# Mutating a minibinder against a bacterial SRPBCC family protein

The starting design was a 70-residue helical minibinder that rested its first and third helices against a bacterial SRPBCC family protein.

Target sequence: MKTKVVYVKSTFPSDIDSVFKLLTDVKTLQYIASPYALFKLIGDDKELVWSEGRTFSFLFKMFSFIPYGTHTIKVINFNKDEIYTNESNTHVPIWNHRIKLIDNGNGTTDYSDEVEIGAGWKTFIVWLWANCFYKHRQRKWLKLIKIRKVVK

Starting design: EDESEELELFFKILYPRTKNPKALEKFRELVKNAENLSEDELVDKMMDIFDLVMANAADADDDDDDDDDD

Modelled complex:
């Protein structure tokens, strides 16, 4: 299946440990995804912890109002240097997402999303939406980090 | 073209929720010109449209001033 790649990066004004800690929190996903996407966890796991080897399923809505079925996330790597997941849904069989974190040694962290997308004849439009989505996510990350600086 | 039809279909899903005439006009113009744009240009224009669609969902709250003392 032919794929297209989304790549977006930012430098966050926060240390790598703080960024990684936010990544483990489920509330972070919904904050940075809103309003481009709504994810509702399927199941009874109230204390969602991302961990290697686990598979998570979400009811997914595009723009919080377009039902898009079940989105499945299989966690392959989850550590401070890299988060890698194999994701899919009925409409997008290939959604391989890699987050990279690089400690700049000066209180900032380079954060990147790299996403391999395969959706058959829909690959172009999904790729286009995903480009916008991950740029939005990184803008929301910057807002989240500014808010959290008050707490820390 | 298939890309233009996909864009129009996606747009029909968005319209009932947004009702933003600027977003609608920009989207139709984008569809007309899509084959003449580079991928970066297309993404940038689509991002502008989505920002308009989502403008009401953005919380531009009153808290901007609470920790600007830095």
């Amino acid at each position: 299946m032919k794929t297209k790649v989304v790549y977006v990066k930012s430098t966050f004004p926060s240390d790598i440990d703080s960024v990684f800690k936010l990544l483990t929190d489920v509330k972070t996903l919904q904050y940075i995804a809103s309003p481009y996407a709504l994810f509702k966890l399927i199941g009874d796991d109230k204390e969602l912890v991302w961990s290697e080897g686990r598979t998570f399923s979400f009811l997914f809505k595009m723009f919080s109002f377009i039902p898009y079925g079940t989105h499945t996330i299989k966690v392959i790597n989850f550590n401070k240097d890299e988060i890698y997941t194999n994701e899919s849904n009925t409409h997008v069989p290939i959604w391989n997402h890699r987050i990279k974190l690089i400690d700049n040694g000066n209180g900032t962290t380079d954060y990147s999303d790299e996403v391999e997308i395969g959706a058959g004849w829909k690959t172009f439009i999904v790729w286009l939406w995903a480009n916008c989505f991950y740029k939005h996510r990184q803008r929301k990350w910057l807002k989240l980090i500014k808010i959290r600086k008050v707490v820390k | 073209e298939d890309e233009s039809e996909e864009l129009e279909l996606f747009f029909k899903i968005l319209y009932p929720r947004t009702k933003n005439p600027k977003a609608l006009e920009k989207f139709r113009e984008l569809v007309k010109n899509a084959e003449n744009l580079s991928e970066d240009e297309l993404v940038d224009k689509m991002m502008d449209i989505f920002d308009l669609v989502m403008a009401n969902a953005a919380d531009a709250d009153d808290d901007d001033d609470d920790d600007d003392d830095d």

On binder helix 3, L42, V43, M46, M47 and F50 lined a target helix bearing W127, L128 and C132, while F50 and M54 reached target loops around Y36 and F63. Binder E39, D44 and D51 formed salt bridges with target K4, K135 and R139, respectively. On helix 1, E3 met target F124, F10 and L14 met target F63, and R17 met target F65.

All structures and binding outcomes here were computed rather than measured. Each step mutated the best design so far and was compared with it.

## Step 1

F10->L, L14->R and E39->P were together predicted to be deleterious, and the variant was dropped. It could not be placed reliably on the target. Shrinking one partner of target F63 and charging another may have disrupted packing, while proline could not preserve the salt bridge to target K4.

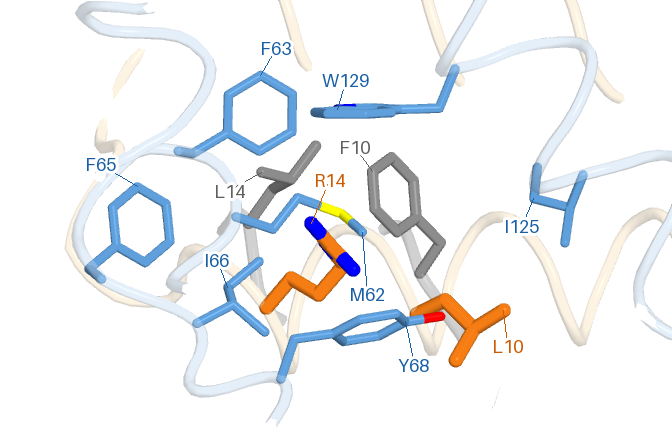
L14->R and F10->L near target F63 and F65, overlaid on the earlier pose, with old side chains gray, new ones orange and target residues blue. In every panel, a dashed line is a polar contact in that particular model; only those that persist from model to model count as bonds in the text.

## Step 2

F10->Y with E39->W was predicted to weaken binding greatly, so neither was kept. No dependable pose emerged. Tyrosine added a hydroxyl near target F63, and bulky tryptophan removed the charge that had paired with target K4; either could have contributed.

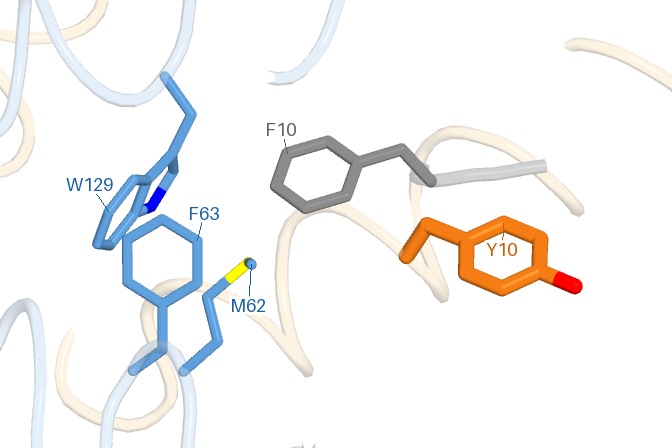
F10->Y overlaid on the earlier pose near target M62, F63 and W129.

## Step 3

A large loss of binding was predicted for F10->L, L42->K and F50->H, which were discarded. The binding mode became uncertain. Binder L42 had lain against target F124 and L128, and F50 among target Y36, F63, W129 and C132. Charged or polar replacements probably suited these oily surfaces poorly.

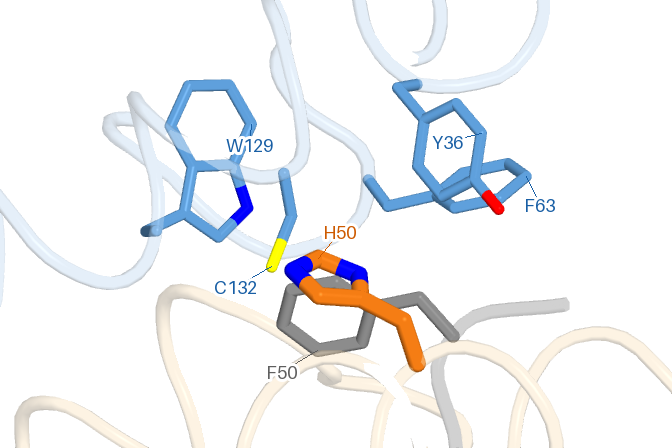
F50->H with target Y36, F63, W129 and C132.

## Step 4

E6->L, F50->L and V53->I were predicted to be beneficial and were carried forward. Binder E6 had only grazed the target, whereas leucine settled against target W121 and F124, plausibly a better match for aromatic rings. Binder L50 lost target W129 but kept its other partners, and I53 made no persistent contact. Binder D51 gained a hydrogen bond to target Y36.

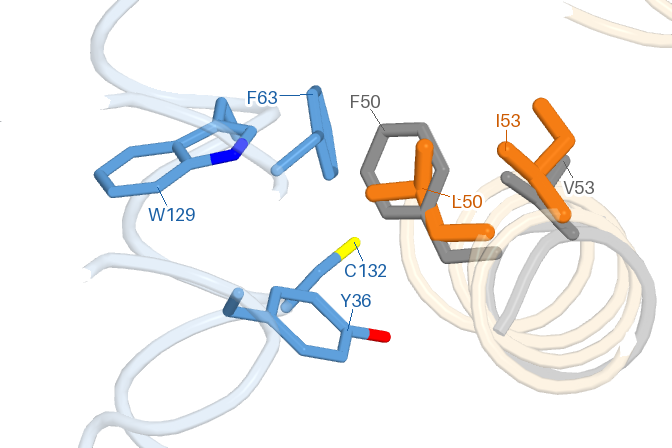
F50->L and V53->I with target Y36, F63, W129 and C132.

## Step 5

The combination of E3->P, L6->E, L42->F and M54->Q was predicted to diminish binding sharply and was set aside. Its pose was unresolved. Possible causes included proline distorting helix 1, charge returning beside target W121, phenylalanine crowding target L128, and a polar amide facing target F63.

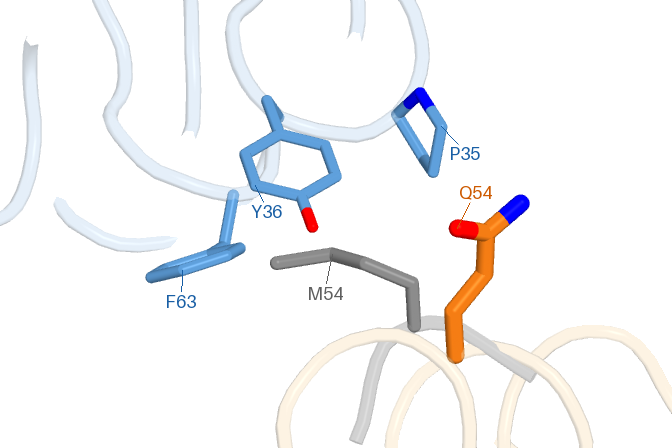
M54->Q with target P35, Y36 and F63.

## Step 6

E1->Q and V43->I were predicted to boost binding, and both were retained. Binder position 1 had no lasting contact before or after. Isoleucine kept valine's contacts with target W127, N131 and K135 and also reached L128, suggesting that its extra carbon improved the fit.

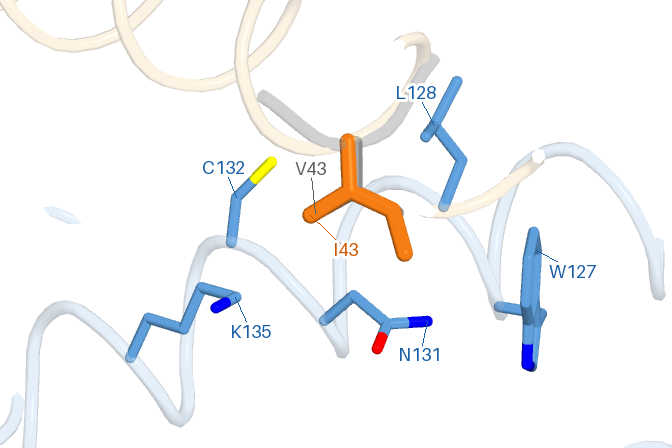
V43->I with target W127, L128, N131 and K135.

## Step 7

L6->H, R17->L and D51->V were predicted to be strongly deleterious and went no further. No convincing complex was obtained. Valine could replace neither the hydrogen bond to target Y36 nor the salt bridge to target R139. The other mutations altered side chains resting on target W121, F124 and F65, so the cause was not isolated.

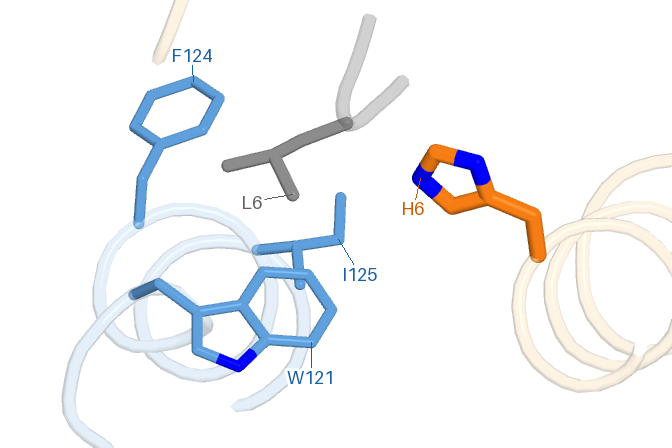
L6->H overlaid on the earlier pose near target W121, F124 and I125.

## Step 8

M47->Q with A57->I was predicted to be neutral, leaving the best design so far unchanged. Glutamine exchanged packing on target K135 and H136 for a hydrogen bond to target Y36, and isoleucine newly reached target F65. Binder F10 gained target W129 while binder L9 lost target W121. These shifts may have offset one another.

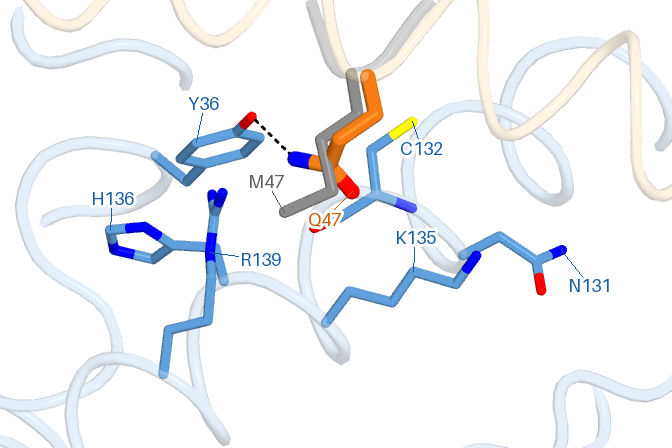
M47->Q with target Y36, C132, K135 and H136.

## Step 9

For I43->D, M46->N and M54->V, binding was predicted to weaken substantially, and the set was rejected. The variant had no well-defined placement. Binder I43 and M46 had covered target W127, L128 and C132, where burying short polar groups was probably costly. Valine shortened the side chain facing target P35.

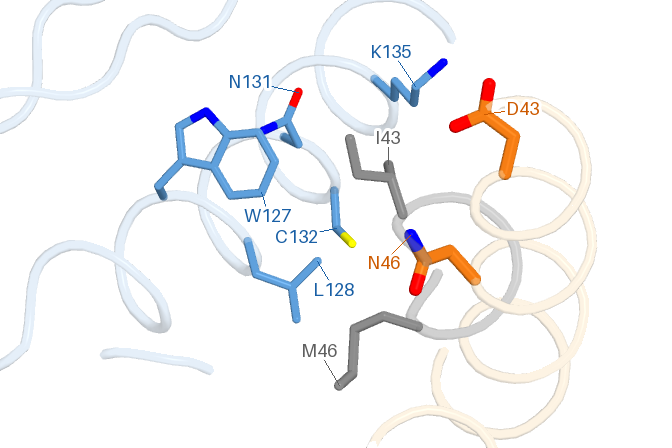
I43->D and M46->N overlaid on the earlier pose near target W127, L128 and C132.

## Step 10

F10->Y, M54->V and D62->Y left predicted binding essentially unchanged and were not adopted. Binder Y10 kept target I125 but lost F63, V54 preserved methionine's contacts, and position 62 lost a faint contact with target K143. This tolerance pointed toward E39->W as the problem in step 2, and toward the polar mutations in step 9.

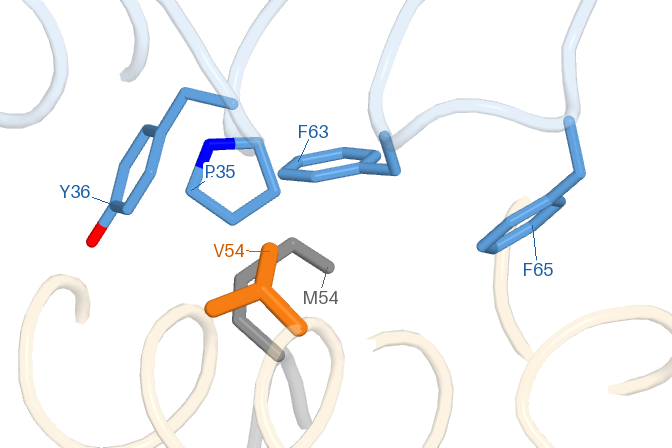
M54->V with target P35, Y36 and F63.

## Step 11

L9->W and I13->L were predicted to strengthen binding, giving a new best design so far. Leucine at position 9 had touched only target W121, whereas tryptophan also covered K122 and I125. Its broad ring was the likelier contributor, since binder L13 merely brushed target M62 and I66.

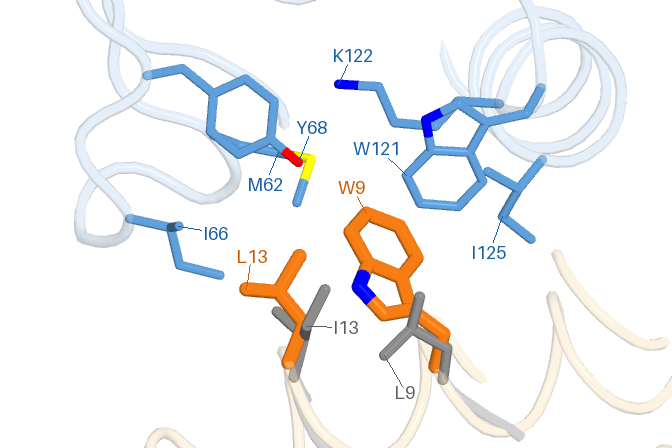
L9->W and I13->L with target M62, I66, W121, K122 and I125.

## Step 12

The predicted effect of L14->V with M47->Q was neutral, and neither was taken forward. Glutamine hydrogen-bonded to target Y36 and the backbone of target C132, but gave up packing on K135, H136 and R139. The shorter valine lost target F63. At target K135, a salt bridge from binder D44 replaced packing by binder I43.

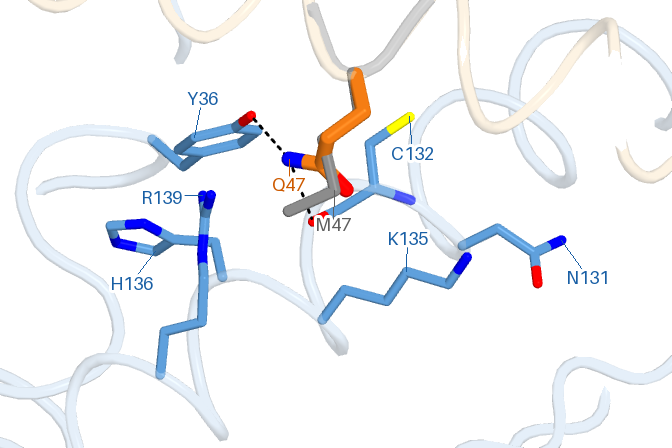
M47->Q with target Y36, C132, K135 and R139.

## Step 13

R17->K, M47->Q and M54->A were predicted to be beneficial, and all were kept. Lysine stayed against target F65, glutamine repeated its hydrogen bonds, and alanine still touched target P35, Y36 and F63. Binder A58 gained target P35, while binder I43 lost target K135. Because M47->Q had appeared in neutral variants, its companions probably mattered; alanine may have let helix 3 sit closer.

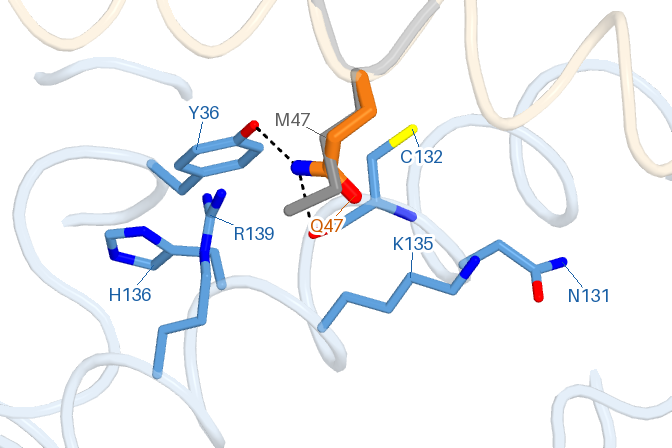
M47->Q with target Y36, N131, C132 and K135.

## Step 14

L6->D, L13->Q and K17->A were predicted to diminish binding and were abandoned. Aspartate lost target W121 and F124, touching I125 instead, and glutamine only skimmed target I66. Alanine kept target F65 and added I66, and binder D44 paired with target K135. The loss of hydrophobic packing along helix 1 seemed to outweigh those gains.

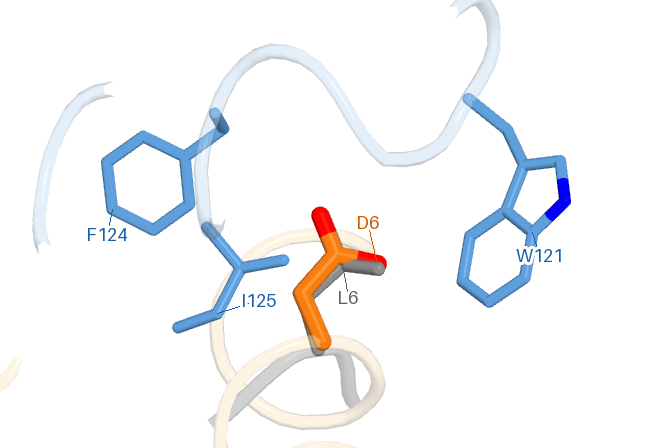
L6->D with target W121, F124 and I125.

## Step 15

T18->V, L42->I, A57->I and D68->A were predicted to boost binding and were incorporated. Binder I57 lay against target P35, F63 and F65, which alanine had scarcely reached. Binder I42 kept target L128 but released F124, which binder L7 now contacted along with I125. Binder V18 grazed target F65, A68 made no stable contact, and L14 and A54 lost target F63. A57->I may have helped, although it had brought no net gain in step 8.

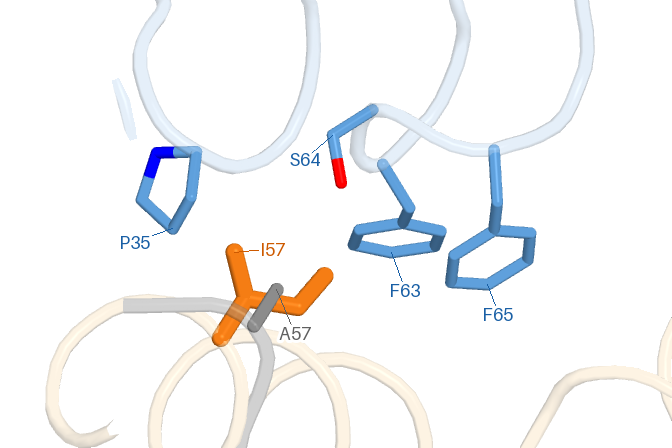
A57->I with target P35, F63 and F65.

## Step 16

A58->D and D62->A were predicted to have little effect, so the best design so far stood. Aspartate at position 58 picked up target P35, while position 62 stayed unengaged. Both positions appeared peripheral.

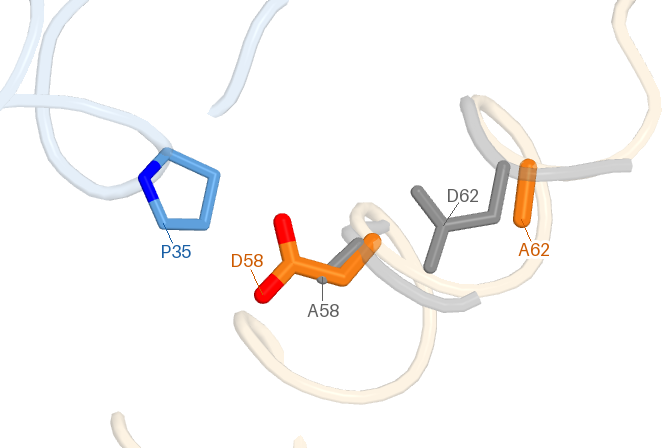
A58->D and D62->A with target P35.

## Step 17

W9->Y, Q47->M and A54->I were predicted to weaken binding and were not retained. The smaller tyrosine lost target K122 and I125. Methionine could not maintain glutamine's hydrogen bonds, and binder D51 also lost its bonds to target Y36. Binder I54 and L14 reached target F63, apparently without compensating.

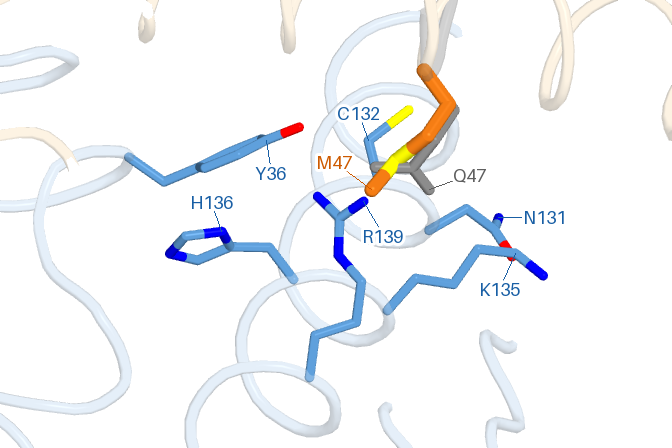
Q47->M with target Y36, C132, K135 and H136.

## The final design

The design from step 15 was the best overall, with a confidently modelled interface and far stronger predicted binding than the starting design.

Final design: QDESELLEWFFKLLYPKVKNPKALEKFRELVKNAENLSEDEIIDKMQDILDLIAANIADADDDDDDDADD

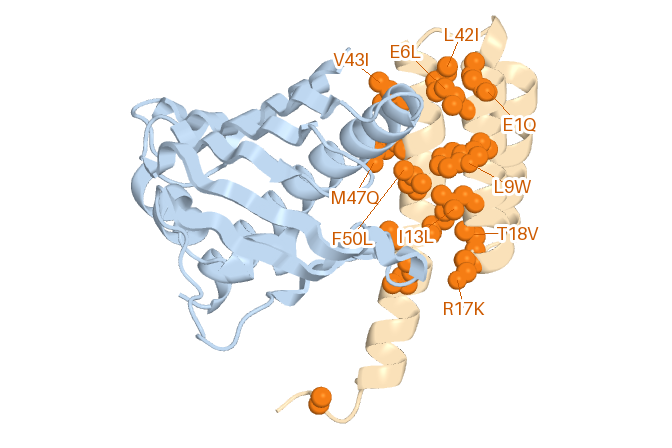
The final complex, with the target pale blue, the binder pale orange and side chains that differ from the start as orange spheres.

## What the target wants

The predictions favored a hydrophobic interface with a few polar anchors, although mutations were always combined and individual roles remained inferences.

On binder helix 1, they favored leucine at position 6 and tryptophan at 9 against the target patch of W121, K122, F124 and I125. On helix 3, they favored aliphatic side chains at 42, 43, 46 and 50 along target W127 to C132, and a small alanine at 54 with isoleucines at 53 and 57 around target P35, F63 and F65.

The favored anchors were binder E39 with target K4, binder Q47 with target Y36 and the C132 backbone, and binder D51 with target Y36 and R139. The predictions argued against replacing E39 or D51 with nonpolar residues, and against charged or polar side chains at binder positions 6, 42, 43, 46 and 50.